# Mutating a minibinder against an AGD14-like protein

The target is a putative ADP-ribosylation factor GTPase-activating protein, AGD14-like, from Chrysochromulina tobinii.

Target sequence (possibly a single domain): MAQTKKMEEKWQRILKECQKKPENKSCFDCMGRGNQYVVLNFNTFVCTACSGIHREMQHKIKSVGMSTFTTDEIKAVDAGGNDKAQKMWMAKYDARDGAVPAEGEVEKLRAFLKRKYQEKRCGKHTGSGRFPKIAHRSKHFESA

Starting minibinder: SEEKEEFMESFEIQMEGAKRYYRALKGLPPDAPLTIDEIYKGLPFVPKEEFEEHLRRYRRYLSQ

Modelled complex:
Amino acid sequence: MAQTKKMEEKWQRILKECQKKPENKSCFDCMGRGNQYVVLNFNTFVCTACSGIHREMQHKIKSVGMSTFTTDEIKAVDAGGNDKAQKMWMAKYDARDGAVPAEGEVEKLRAFLKRKYQEKRCGKHTGSGRFPKIAHRSKHFESA
Amino acid sequence: SEEKEEFMESFEIQMEGAKRYYRALKGLPPDAPLTIDEIYKGLPFVPKEEFEEHLRRYRRYLSQ
């Protein structure tokens, strides 16, 4: 009982230290200022608006300040974070994916993040992952 | 007091995020005034009682 409470307090401090790391101080998805939510599916820190979009995709979200994290969830966040997620989810980002929408462009962010996570268009090929219109842009014949 | 400062900063950032999300959902201007209930609707996965407790704490800290 007392040891469990002491361990929980230790892990809550570790979570707050993770939140303060430079890579985690900005939203993983829109690059804006907010980092108050964790997407447990990907161990990323995101802003409130992007967390709402993740909820629309049925992802599991917790607020750092207003939710209770389990020890296992905090361990996963500590081992993960925005730095590692960048290598997985943005490894193949290309201008053909469109610009990453700015903070506050919620409708554009919704469309972009659904392509990013449900179609996996920006990351490594752990599913489908090619834009269907790439060939159109690579023009190899035109009359002068 | 470090915990107080962290709480204040985090709460302010979350409120701005909630406002932006709610305004976008309703097609409102980016500077539209919002009620407390409207701001709360921009906070996913937060129980209302927790929000109200944090809001009371925030207001108390502002008055110090």

All structures and outcomes here are computed predictions, not laboratory measurements.

## The first helix and the loop

The first variant changed binder Glu6 to Gln, Gly17 to Ile and Phe45 to Asn. Glu6 had formed a salt bridge with target Lys20, Gly17 had grazed target Thr48 and Ala49, and Phe45, in a loop, had rested against target Arg55 and Ile61. The variant scored below the starting design and had no reliable placement on the target. Lost charge, crowding or a more polar loop could each have been responsible.

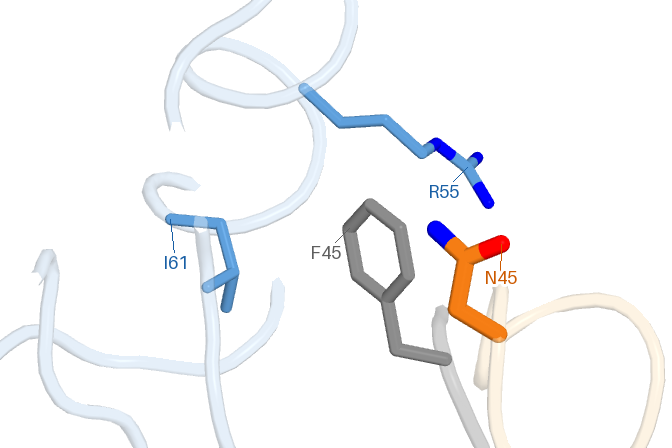
Phe45 to Asn near target Arg55 and Ile61, with the variant laid onto the earlier pose, the old side chain gray, the new one orange and target residues blue. The close-ups each come from a single predicted structure, whose polar contacts are dashed; the discussion ignores those that don't recur across predictions.

Next came Tyr21 to Glu in the binder's first helix. The tyrosine had packed against target Ala49, Gly52 and Val106 and hydrogen-bonded to Glu56. This was a predicted loss, with the binding mode left uncertain. Glutamate probably covered this largely nonpolar patch poorly, and it may have repelled Glu56.

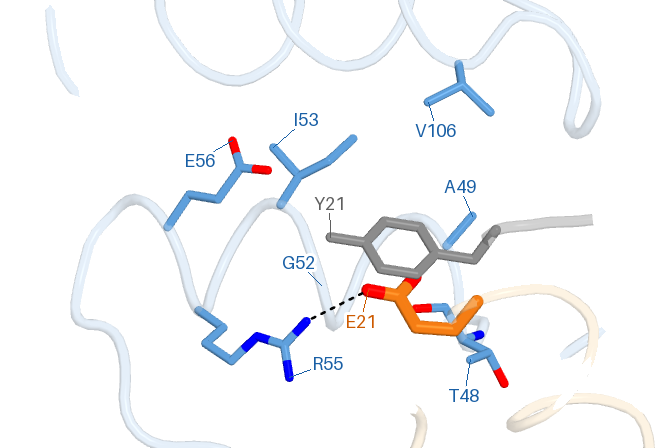
Tyr21 to Glu with target Ala49, Gly52, Glu56 and Val106.

Binder Glu6 to Pro, Tyr21 to Phe and Phe45 to Leu together altered the partners of target Lys20, Glu56 and Ile61. The variant underperformed in silico and could not be positioned with confidence. Proline can disrupt a helix and phenylalanine lacks tyrosine's hydroxyl, but the effects could not be separated.

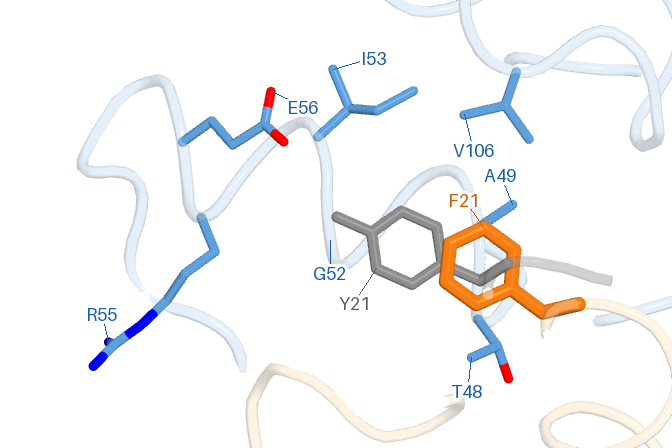
Tyr21 to Phe with target Ala49, Gly52, Glu56 and Val106.

Another variant combined binder Glu6 to Asp, Tyr21 to Ile and Gly42 to Leu. It changed the same salt-bridging and aromatic positions, plus a second-helix glycine that had brushed target Thr48. It too scored below the start, without a dependable pose. Isoleucine may have been a poor substitute for a flat ring, though either other mutation could have contributed.

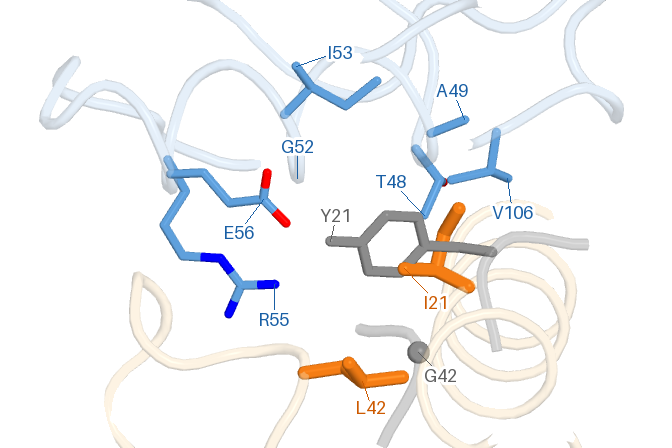
Tyr21 to Ile and Gly42 to Leu around target Thr48, Ala49, Gly52 and Val106.

## Around target Gln36, Lys16 and Met66

Binder Ile13 to Glu and Gln14 to Asn replaced residues that had packed against target Gln36, while the accompanying Lys41 to Gln replaced one without a stable contact. The modelled interface improved, and this variant became the current lead. Glu13 made a backbone hydrogen bond with Gln36, and Asn14 lay against Gln36 while hydrogen-bonding to target Ser63. Gln41 remained uninvolved. Binder Tyr21 and Pro44 both reached target Thr48, although Tyr21 lost its bond to Glu56. Better polar pairing may explain the gain, but no single mutation could be credited.

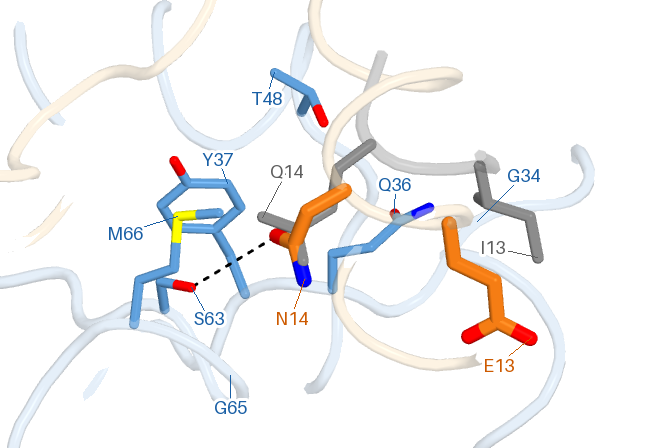
Gln14 to Asn and Ile13 to Glu with target Gln36, Ser63 and Met66.

On this new background came binder Phe11 to Met, Ala24 to His and Phe45 to Leu. The original residues had, respectively, skimmed target Met66, packed against Gly104, and leaned on Arg55 and Ile61. A large predicted loss followed, with no trustworthy pose. Histidine may have been too bulky beside Gly104, but it was not tested alone.

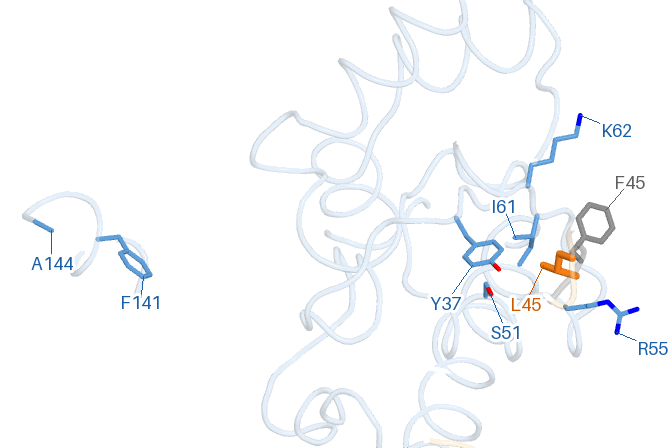
Phe45 to Leu with target Tyr37, Arg55 and Ile61.

Ser10 to Asp changed a binder residue that had only brushed target Gly65. It was predicted to strengthen binding and was carried into the current lead. Asp10 formed a salt bridge with target Lys16, so the gain probably came from giving that positive charge a partner.

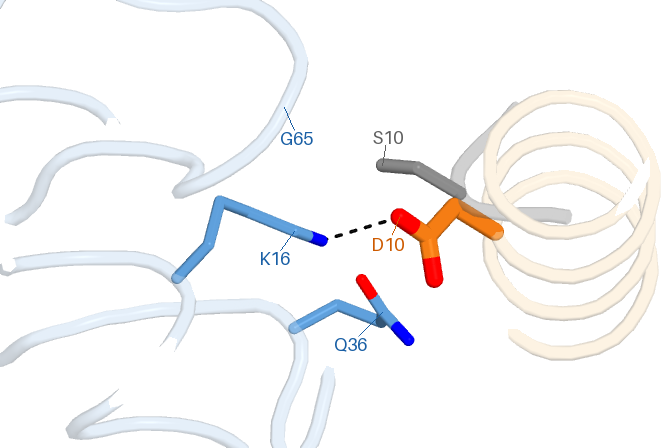
Ser10 to Asp with target Lys16, Gln36 and Gly65.

Binder Tyr21 to Phe was then tried alone, at a ring that now covered target Thr48, Ala49, Gly52 and Val106. The variant scored far below the current lead and had no convincing placement. The hydroxyl therefore seemed important, although the contacts did not show why, since the bond to Glu56 was already absent.

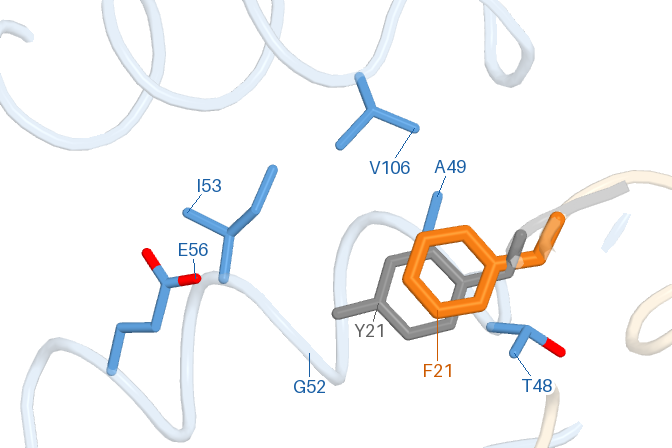
Tyr21 to Phe with target Thr48, Ala49, Gly52 and Val106.

Asp10 to Pro replaced the binder's salt-bridge partner for target Lys16. The modelled interface deteriorated sharply, and the pose became uncertain. Serine had been tolerated without that bridge, so distortion of the helix probably added to the cost of losing the charge.

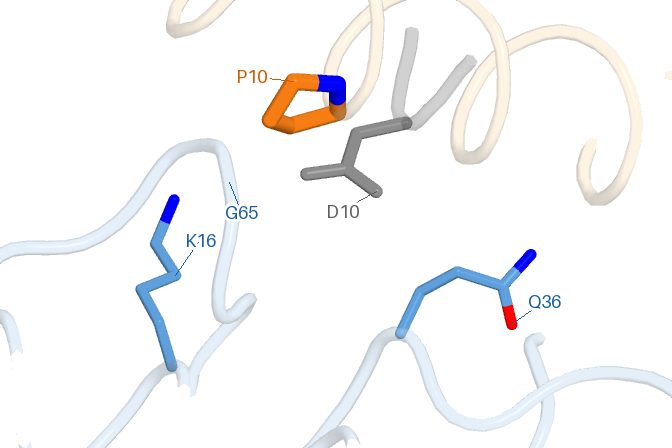
Asp10 to Pro with target Lys16, Gln36 and Gly65.

The next variant carried binder Phe11 to Met, Glu13 to Asp and Glu50 to Leu. Phe11 had packed against target Met66, while Glu13 and third-helix Glu50 had only lightly touched Gln36 and Met66, respectively. It underperformed badly in silico. Met11 and Leu50 both lay against Met66, and Asp13 made a backbone hydrogen bond with Gln36. However, binder Tyr21 left target Val106, and binder Pro44 lost its packing and backbone bond with target Tyr37. The local contacts may have come at the expense of the overall fit.

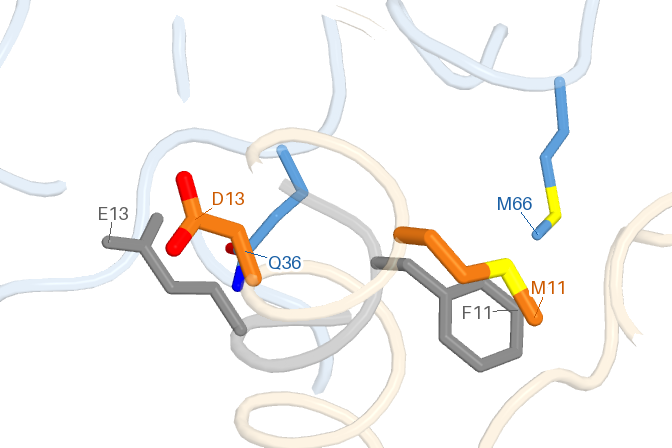
Glu13 to Asp and Phe11 to Met with target Gln36 and Met66.

Asn14 to Tyr enlarged a binder side chain nestled against target Gln36 and Met66. This was predicted to weaken binding greatly. Tyr14 reached target Tyr37, Ser63 and Met66, but binder Pro44 lost its backbone bond to Tyr37 and its packing on Thr48. The ring probably nudged the loop out of place.

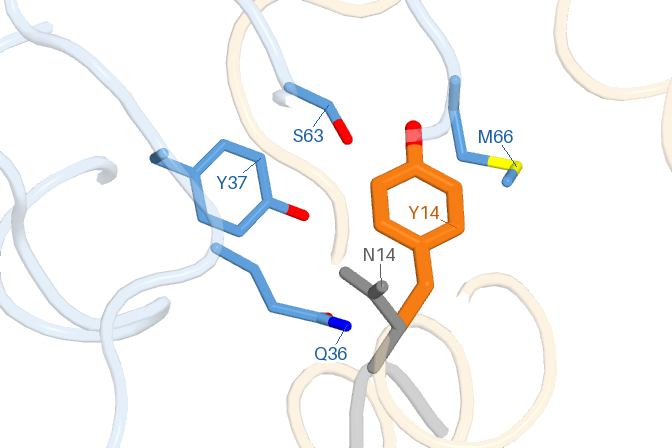
Asn14 to Tyr with target Gln36, Tyr37, Ser63 and Met66.

## Along the helix facing target Gln36 and Val106

Binder Gly17 to His, Leu25 to Asp and Gly42 to Asn changed residues that made only glancing contacts. Both glycines had been near target Thr48, Gly17 also near Glu103, and Leu25 near Val106 and Arg110. The variant scored far below the current lead, with its position unresolved. The glycines may have allowed a close approach to the target, though the leucine's loss could also account for the result.

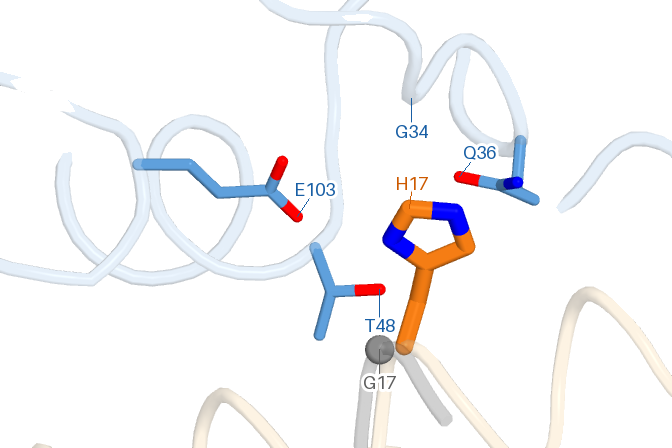
Gly17 to His with target Gln36, Thr48 and Glu103.

Glu13 to Val altered the binder residue in light contact with target Gln36. The result was a predicted loss. Val13 packed against Gln36 and binder Met15 reached target Met66, but Tyr21 lost target Val106 and Pro44 lost its backbone bond to target Tyr37. Valine, branched close to the backbone, may have shifted how the helix sat.

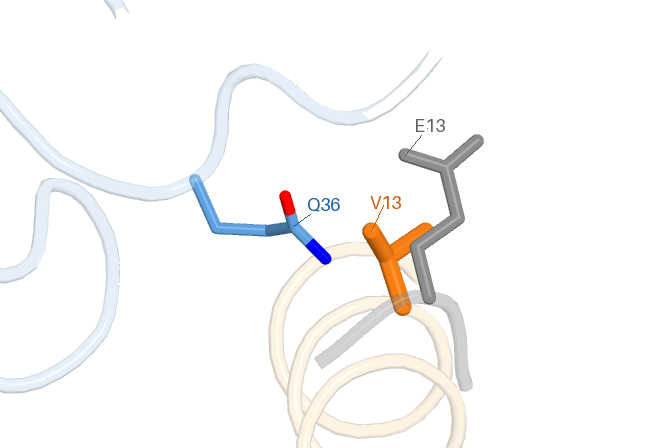
Glu13 to Val beside target Gln36.

Binder Glu6 to Arg, Glu13 to Asp and Tyr21 to Leu came together. Glu6 had formed salt bridges with target Arg13 and Lys20 and lain against Lys16, Glu13 had grazed Gln36, and Tyr21 had covered the patch around Ala49. The modelled interface deteriorated severely, leaving no credible pose. Charge repulsion at position 6 and removal of the tyrosine were both plausible causes.

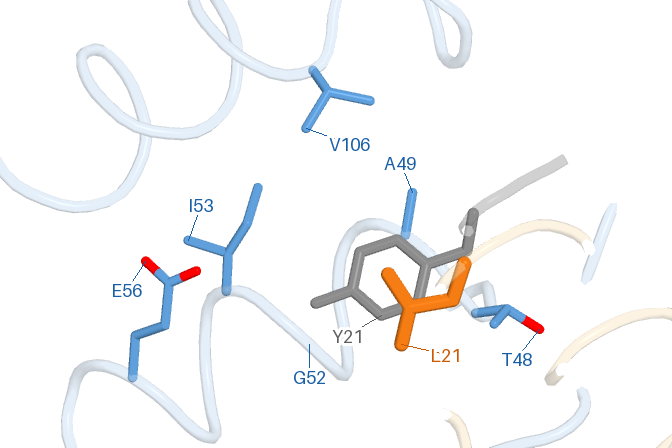
Tyr21 to Leu with target Thr48, Ala49, Gly52 and Val106.

## The loop and the end of the first helix

Pro44 to Arg replaced a binder loop residue that had packed against target Tyr37, Thr48 and Gly52 and made a backbone hydrogen bond with Tyr37. The predicted loss was large, and no pose could be trusted. A long, flexible, charged side chain probably could not reproduce proline's compact fit.

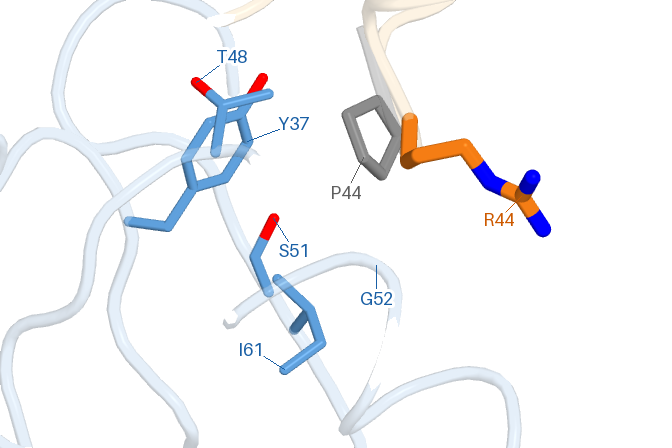
Pro44 to Arg with target Tyr37, Thr48 and Gly52.

Leu25 to Gly removed a binder side chain that had just reached target Val106 and Arg110. The variant fell far below the current lead in silico. Gly25 made no lasting contact, and neighboring Ala24 lost its packing against target Gly104. Leucine may have mattered mainly for supporting the end of the helix, which glycine tends to loosen.

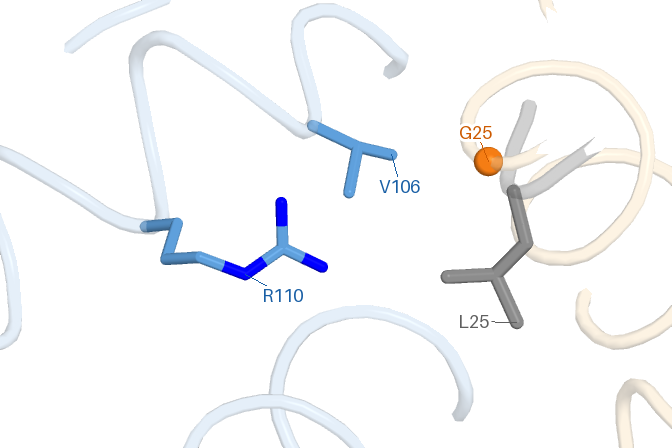
Leu25 to Gly with target Val106 and Arg110.

Binder Pro44 to Gly took away the ring seated against target Tyr37, Thr48 and Gly52. It was predicted to weaken binding substantially. Gly44 only skimmed Tyr37, without the backbone bond. Since both larger and smaller replacements fared poorly, proline probably supplied shape as well as loop rigidity.

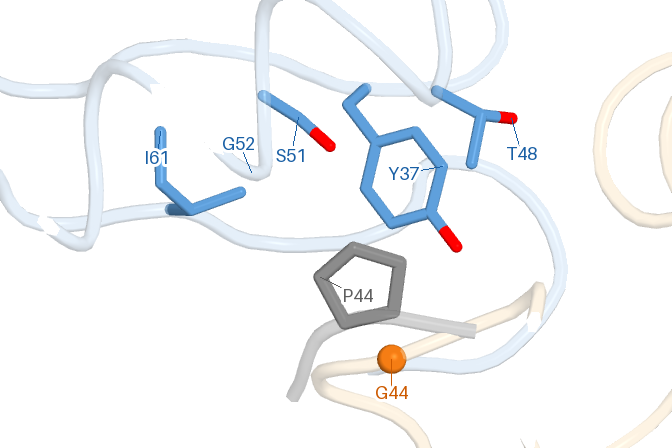
Pro44 to Gly with target Tyr37, Thr48 and Gly52.

Phe45 to Ala trimmed the adjacent binder residue, which had rested on target Arg55 and Ile61. This variant outperformed the current lead by a wide margin in silico and replaced it. Ala45 still packed against Arg55 and Ile61, while binder Pro44 lost contact with target Thr48. The contacts alone did not explain the gain, though removing the ring may have relieved crowding. Asparagine and leucine had been tried here only alongside other mutations, so their own effects remained unknown.

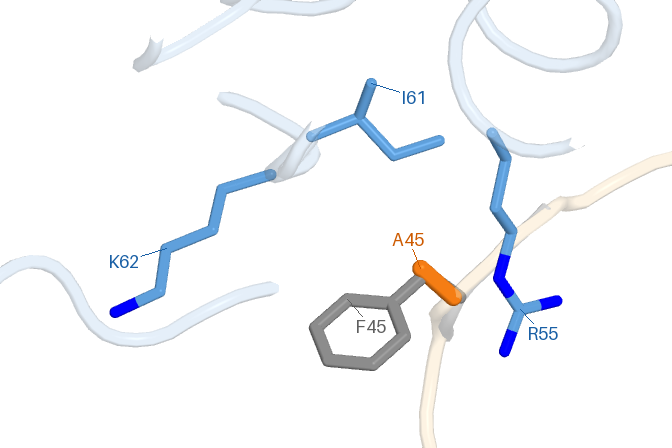
Phe45 to Ala with target Arg55, Ile61 and Lys62.

## What this target wants from a binder

The best design carried Ser10 to Asp, Ile13 to Glu, Gln14 to Asn, Lys41 to Gln and Phe45 to Ala. It scored far above the start and had a confidently predicted interface.

Its sequence: SEEKEEFMEDFEENMEGAKRYYRALKGLPPDAPLTIDEIYQGLPAVPKEEFEEHLRRYRRYLSQ

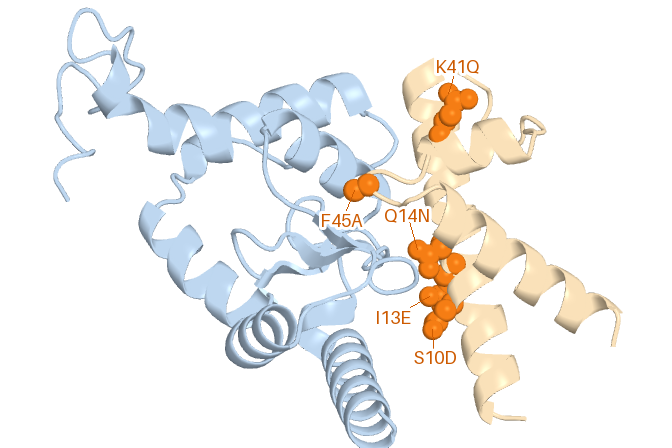
The final complex, with the target pale blue, the binder pale orange and side chains that differ from the start as orange spheres.

Along the binder's first helix, the predictions favor acidic residues facing the target's lysines, with Asp10 opposite Lys16 and Glu6 opposite Lys20, although position 6 was never changed alone. Beside target Gln36, they favor Glu13 over valine and compact, polar Asn14 over tyrosine. Position 21 calls for tyrosine, hydroxyl included, across target Thr48, Ala49, Gly52 and Val106. Nearby, binder Ala24 meets target Gly104 and Val106, apparently supported by Leu25.

In the loop, the predictions favor rigid Pro44 against target Tyr37 and Gly52, followed by small Ala45 against Arg55 and Ile61. Binder Phe11, Asn14, Val46 and His54 gather around target Met66, and His54 also hydrogen-bonds to the backbone of target Gly65.

They argue against proline at binder position 10, glycine at 25, and replacing Tyr21 or Pro44. Adding bulk at Gly17, Ala24 or Gly42 also looks risky, though that evidence came only from combined mutations. New local contacts were a poor bargain in these models when they cost Pro44 its backbone bond to target Tyr37.